Recognition of an archaeal L-threonylcarbamoyladenylate synthase by a nanobody

The target is L-threonylcarbamoyladenylate synthase from Euryarchaeota, possibly a single domain of it: MKISVSITEAVDLLKHGDVVVYPTETVYGLGCDIYSKNAVKKIYEIKKRPSDKPLSIAVADFDTIEDLAFIPNRDILRILLSRPITVVLKKKRSVPDYITGNSNKIGIRLPQHPIAYDLIKNFGSPITSTSANISGGAPPKSIDQVMLDIPFIDGGVVSGIPSTVVDLIDKKIIRSGIDDDFVMNILKDFMRKI

The starting nanobody, and first template, is: QVQLQESGGGLVQAGDSLRLSCTTSGSISDIRSSGWFRQAPGEEREFGASINRNGFANYADSVKGRFTISRDNAKNTVYLQMNSLKAEDTAVYYCAAEKGFISTRASKYDYWGQGTQVTVSS

The predicted pose of the binder on its target:
């Protein structure tokens, strides 16, 4: 019994510590306020995800990242986040420990999808960035593939190819996905300039 | 329009405690985070502590473990409990509020109080 919601209704859900399904340019994501410990617990329960496995977060603008993470190279980060790429950075204290488990690292996404951008911008705070499926299942590219009974924003069919995850601390690809050859070239250039 | 009013400053001895209060009034529905910044003479304003509506708090390293920020949402009031005060804690303490999430950067805060003096004698 999934319920379709507007962006305005989804913002209200986030403000009240609820969970929402939202489209990105890659897959449908499962979002909540990262500062609601109970909502983050719901994400782990819904996904059947071990509590020691970190979640990534999504932001609507680059400047917000300054408060969340240490940025080793702003130009490289801008280039990577202009694409559907998740970038792992060393977290600051503004990222709650229950998001990252035992890790000092945080995965950050700047979604290119206009609905995801508007949701996060209107909410005014970071949200969780994780696929809207039970862990180990296929990430959904349409609402029909979302098997969760969670309010959703319908953004139609998206690519279905998960983001590439790159670690800028250790300068390596953690997970290959969309644009991974572009990411490899950027990492080679970054390492040469050191 | 948002107004912030600090109270609780004063003169104390090193090792003493002091509690500051900041009450927020006006069009406060969009305020998400509040914090305390401080400014010693001749210095730039520096972050002390901040807290969001969820109760998540962040502290500068210089005060962590000695200061505790808290809030009473029913009273729209944020408190700063300052324990084990040192001479270097002497400053004007400013309450600030923002519409965004919990930030340590003064430039992110939209509203500021007038400040309250804290003086710690050695």

The site combines the target's helical residues Asp63, Thr64, Asp67 and Leu68 with loop residues including Tyr35, Ser94, Pro96, Ser125 and Pro126. From CDR3, the binder's Phe101 lies against Tyr35, Thr64, Asp67, Leu68, Ser125 and Pro126, while its Arg105 and Lys108 pair with target aspartates. From CDR2, Asn54 and Phe56 rest on Tyr35. Numbering runs sequentially along each chain, not by an antibody scheme. All structures and binding effects here are computed, not measured in a laboratory.

As far as predicted binding goes, F56M with F101Y is strongly detrimental. Both replacements alter rings that pack on the target's Tyr35. The candidate has no reliable bound arrangement, and the blame cannot be divided.

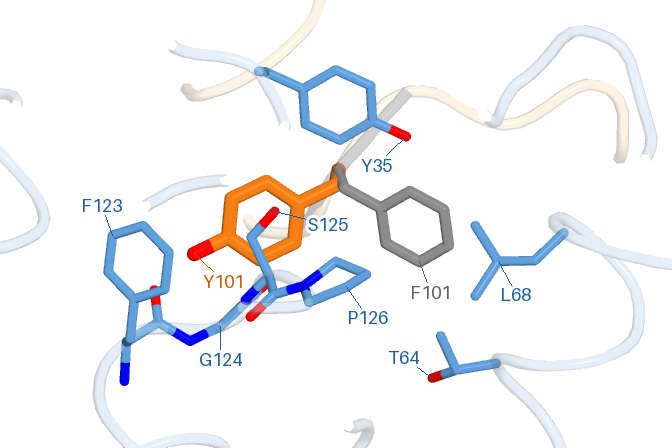
F101Y, laid onto the earlier pose near target Tyr35, Thr64 and Leu68, with the old side chain gray, the new one orange and target residues blue. Throughout, dashed lines are the polar contacts of just the one model drawn; some don't hold up in repeat predictions, and the text doesn't count them.

Adding A57T and T104S should make binding tighter. In CDR2, Thr57 brushes the target's Ser94, where alanine had no steady contact. In CDR3, Thr104 only grazed the target's Asp67, but Ser104 hydrogen-bonds to it through both backbone and side chain, perhaps because an unbranched residue approaches more easily. The binder's Asn58 also reaches Asp67 and its Asp30 pairs with target Lys15, while its Ser103 releases Asp67 and its Asp61 releases target Arg93. This candidate becomes the template.

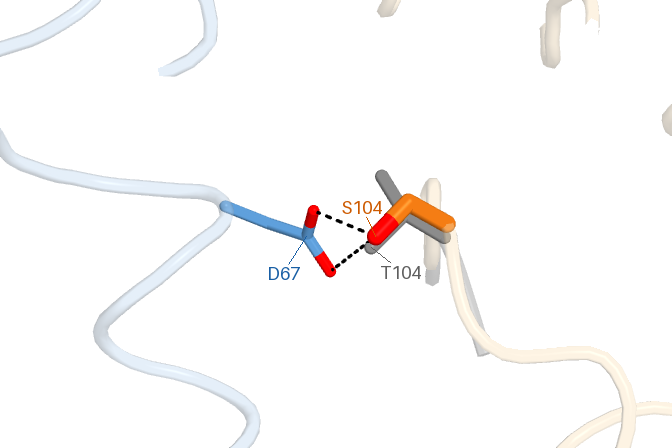
T104S beside target Asp67, with the old binder laid onto the new pose.

Following N54V and K108Y, predicted binding is greatly reduced. Valine lacks the amide with which Asn54 can hydrogen-bond to the backbone of the target's Tyr35, and tyrosine lacks the charge that pairs Lys108 with the target's Asp61. No dependable pose emerges, and either change could be responsible.

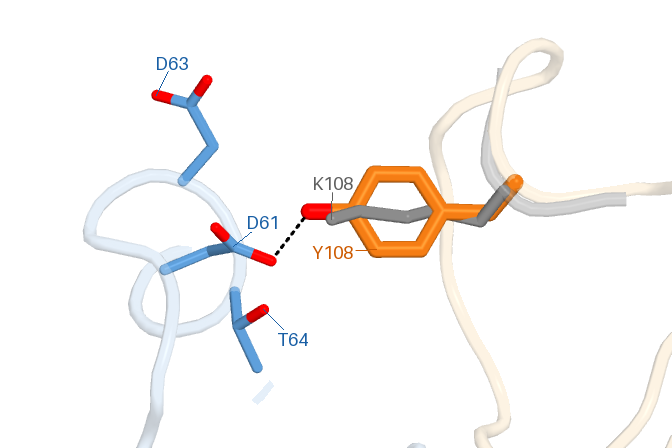
K108Y near target Asp61, Asp63 and Thr64.

Applied to the template, N52V strongly disfavors binding in the model. Valine packs on the target's Tyr35, which this CDR2 asparagine hardly reached. However, the binder's Asn58 and Ser104 side chains lose their hydrogen bonds to Asp67, and its Phe56 trades target Tyr98 for Ser94. The added packing appears to disturb more valuable contacts.

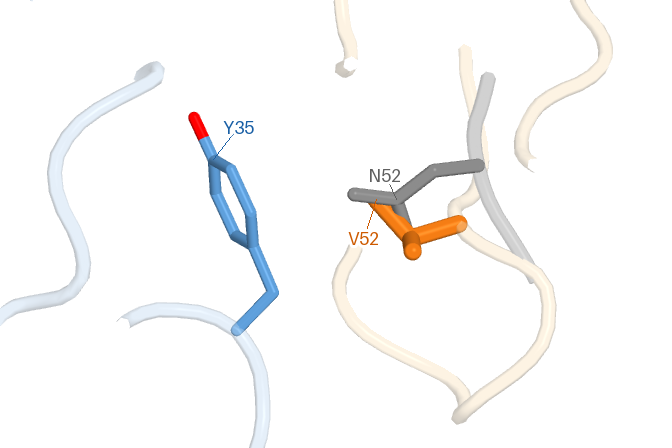
N52V beside target Tyr35.

Together, N52L and N54D push predicted binding downward. Leu52 packs on the target's Tyr35, but Asp54 keeps neither the packing nor the hydrogen bond of Asn54. The pose shifts, and the links from binder Asn58 to Asp67 and from binder Phe56 to Tyr98 vanish again, suggesting that a hydrophobic residue at 52 unsettles CDR2.

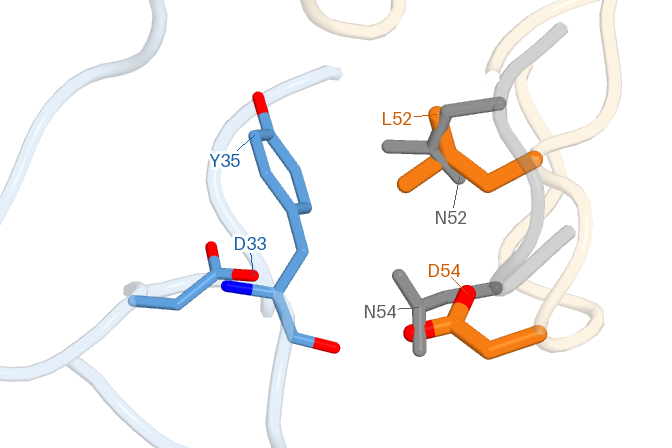
N52L and N54D near target Asp33 and Tyr35.

The binder bearing F101Y alone is expected to engage the target far less tightly than the template does. Tyrosine forms hydrogen bonds to the target's Thr64, Asp67 and Gly124 backbone, but gives up packing on Tyr35 and Leu68. Accommodating a hydroxyl seems to draw the ring out of its nonpolar seat.

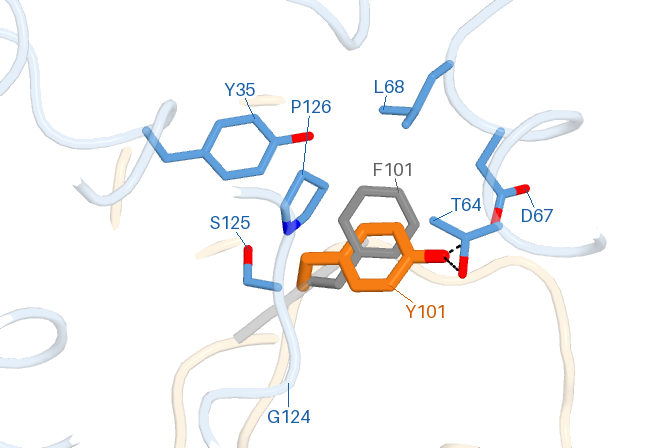
F101Y among target Tyr35, Thr64, Asp67 and Leu68.

For predicted binding, D30Y with S104G is strongly detrimental. The first replacement removes the CDR1 charge that pairs with the target's Lys15, and the second removes a hydroxyl that bonds to Asp67. The model settles on no trustworthy pose, leaving their separate costs unknown.

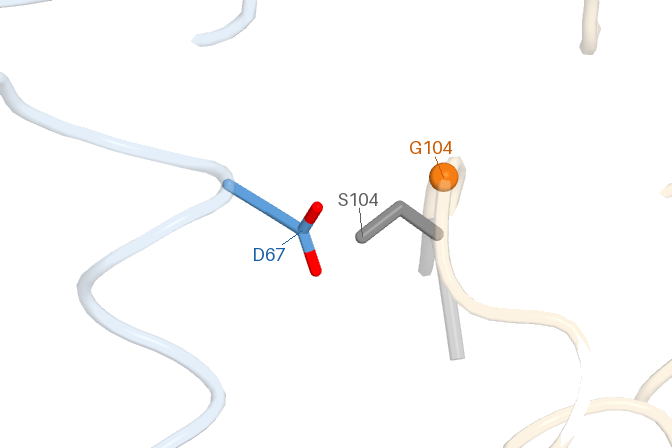
S104G beside target Asp67.

Adding F101R should make binding much weaker. A flexible, charged chain replaces the ring seated against the target's Tyr35 and Leu68, and no reliable pose remains. Despite the nearby aspartates, this spot apparently suits a nonpolar group.

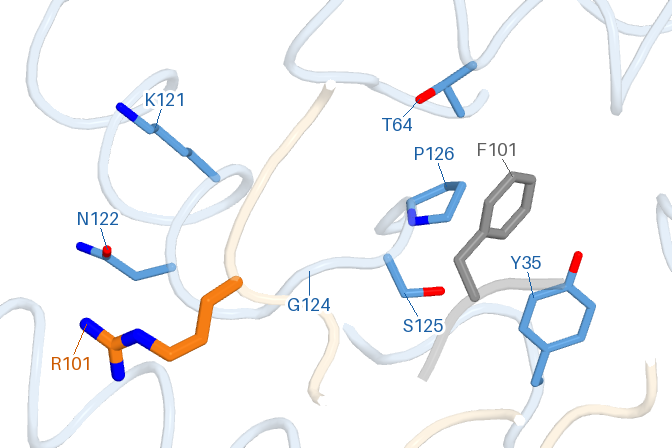
F101R, laid onto the earlier pose near target Tyr35, Thr64 and Pro126.

Following R105K, predicted binding is essentially unaltered. Arginine packs on the target's Asp63 and forms a salt bridge with it, whereas lysine pairs with Glu66. This acidic surface seems to accept either positive residue. The template keeps arginine.

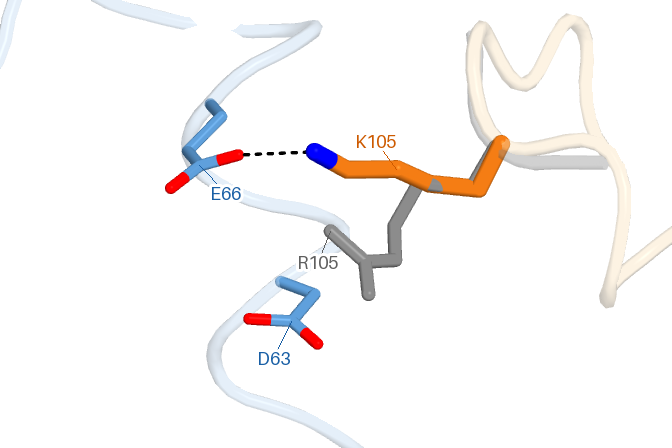
R105K near target Asp63 and Glu66.

Applied to the template, T57S is about neutral for computed binding. Serine loses the faint touch on the target's Ser94, so that contact and the threonine methyl group probably contribute little. Thr57 stays.

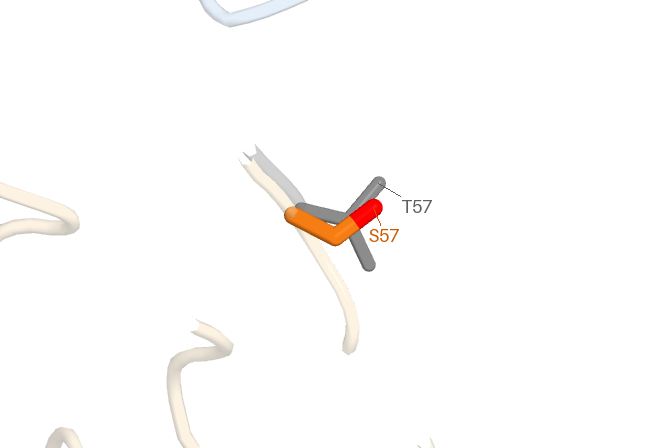
T57S, with no target residue close enough to be drawn.

In combination, F101Y and R105G push predicted binding sharply downward. Glycine removes the salt bridge to the target's Asp63, and no dependable pose is found. Since F101Y is already very costly alone, the effect of glycine cannot be read here.

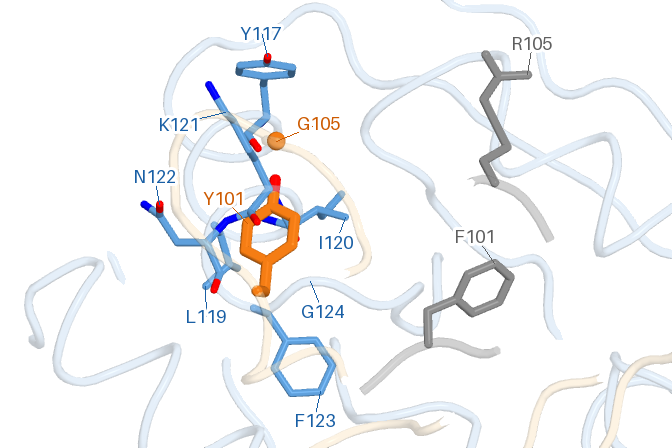
F101Y and R105G, laid onto the earlier pose near target Asn122, Phe123 and Gly124.

The binder bearing D30S and E98P is expected to engage the target far less tightly than the template does. Serine cannot keep the salt bridge to the target's Lys15. Glu98 has no steady target contact, but proline there could distort the base of CDR3. Without a credible pose, neither explanation can be checked.

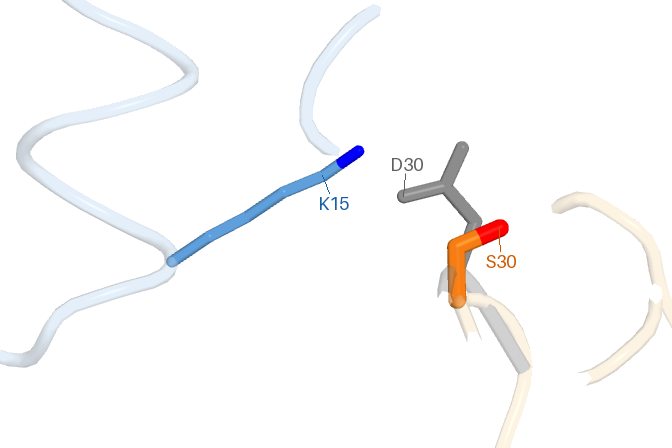
D30S near target Lys15.

As far as predicted binding goes, S34M with N54E is beneficial. Position 34, in CDR1, has no steady target contact before or after. Glu54 still packs on the target's Tyr35 but drops the hydrogen bond to its backbone, and the binder's Asp30 loses its bridge to Lys15. The contacts do not explain the gain, though they suggest that both lost links are dispensable. This candidate becomes the template.

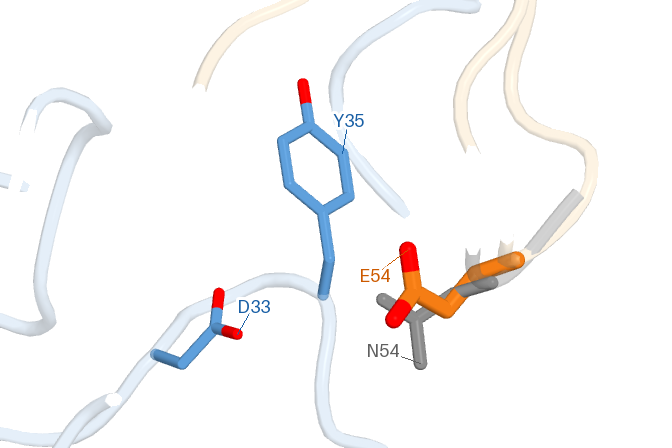
N54E near target Asp33 and Tyr35.

Adding F101I and S104G should make binding much weaker. Isoleucine keeps most of the ring's contacts but loses the target's Tyr35 and a backbone hydrogen bond to Gly124. Glycine holds Asp67 through its backbone only, and the binder's Asn58 lets go of that aspartate as Ser103 takes it up. Either replacement may account for the loss.

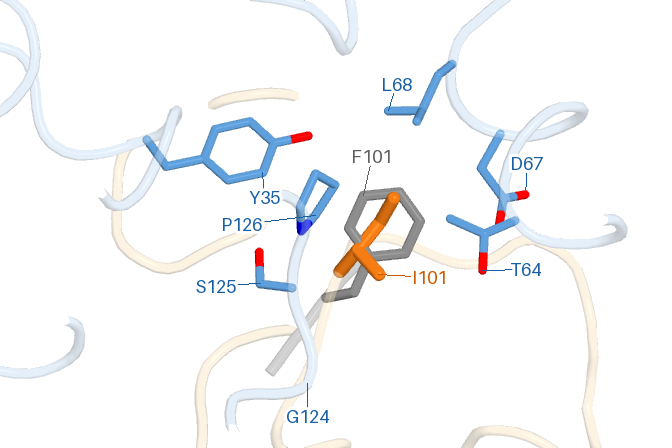
F101I among target Tyr35, Thr64, Leu68 and Gly124.

Following E98S, predicted binding is enhanced. Neither side chain makes steady contact with the target, so the effect is presumably indirect. Removing a negative charge may ease the approach to an acidic surface, or serine may better support CDR3. The replacement joins the template.

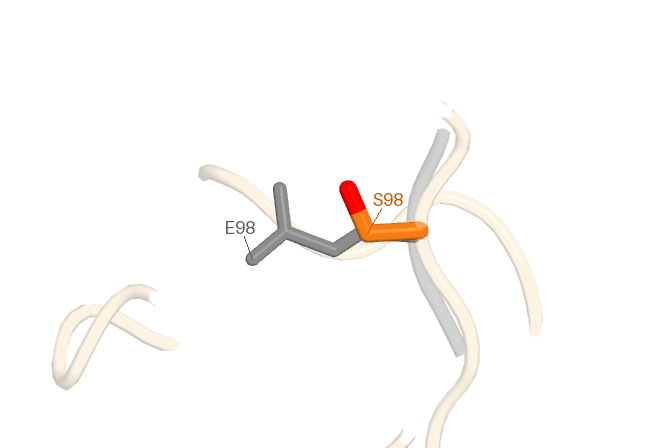
E98S, with no target residue close enough to be drawn.

Applied to the template, S104N strongly disfavors binding in the model. Asparagine keeps the hydrogen bonds to the target's Asp67, packs against it and adds a bond to Glu66. These richer contacts do not explain the decline, although the larger side chain may strain a close fit.

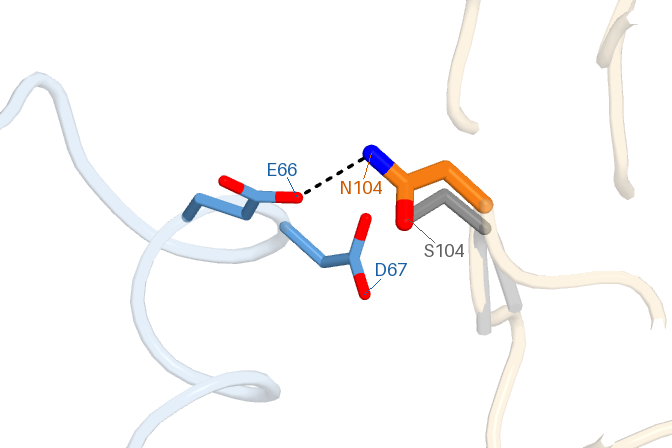
S104N beside target Glu66 and Asp67.

The best design carries S34M, N54E, A57T, E98S and T104S, and is predicted to bind far better than the start, with a confidently modelled interface: QVQLQESGGGLVQAGDSLRLSCTTSGSISDIRSMGWFRQAPGEEREFGASINREGFTNYADSVKGRFTISRDNAKNTVYLQMNSLKAEDTAVYYCAASKGFISSRASKYDYWGQGTQVTVSS

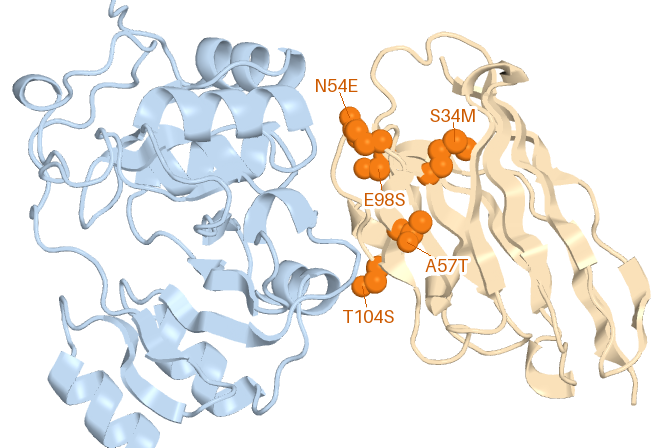
The whole final complex, with the target pale blue, the binder pale orange and side chains that differ from the start as orange spheres.

The predictions favor a phenylalanine at binder position 101, packed against the target's Tyr35, Thr64, Leu68 and Pro126. Tyrosine and arginine each fare badly there, as does isoleucine in the one pairing tried. The target's Asp67 is best served by a small hydrogen-bond donor, Ser104, together with the binder's Asn58. In CDR2, the favored designs keep Phe56 against target Tyr35, Pro96 and Tyr98, and have a residue at 54 that packs on Tyr35. Glutamate serves there despite lying close to the target's Asp33, which pairs with the binder's Arg32.

The acidic surface around target Asp61 and Asp63 is met by positive residues at binder positions 105 and 108, with arginine or lysine acceptable at 105. The predictions also prefer serine to glutamate at 98. They count against hydrophobic residues at 52, a larger amide at 104, and new polar contacts gained at the expense of the ring's packing at 101.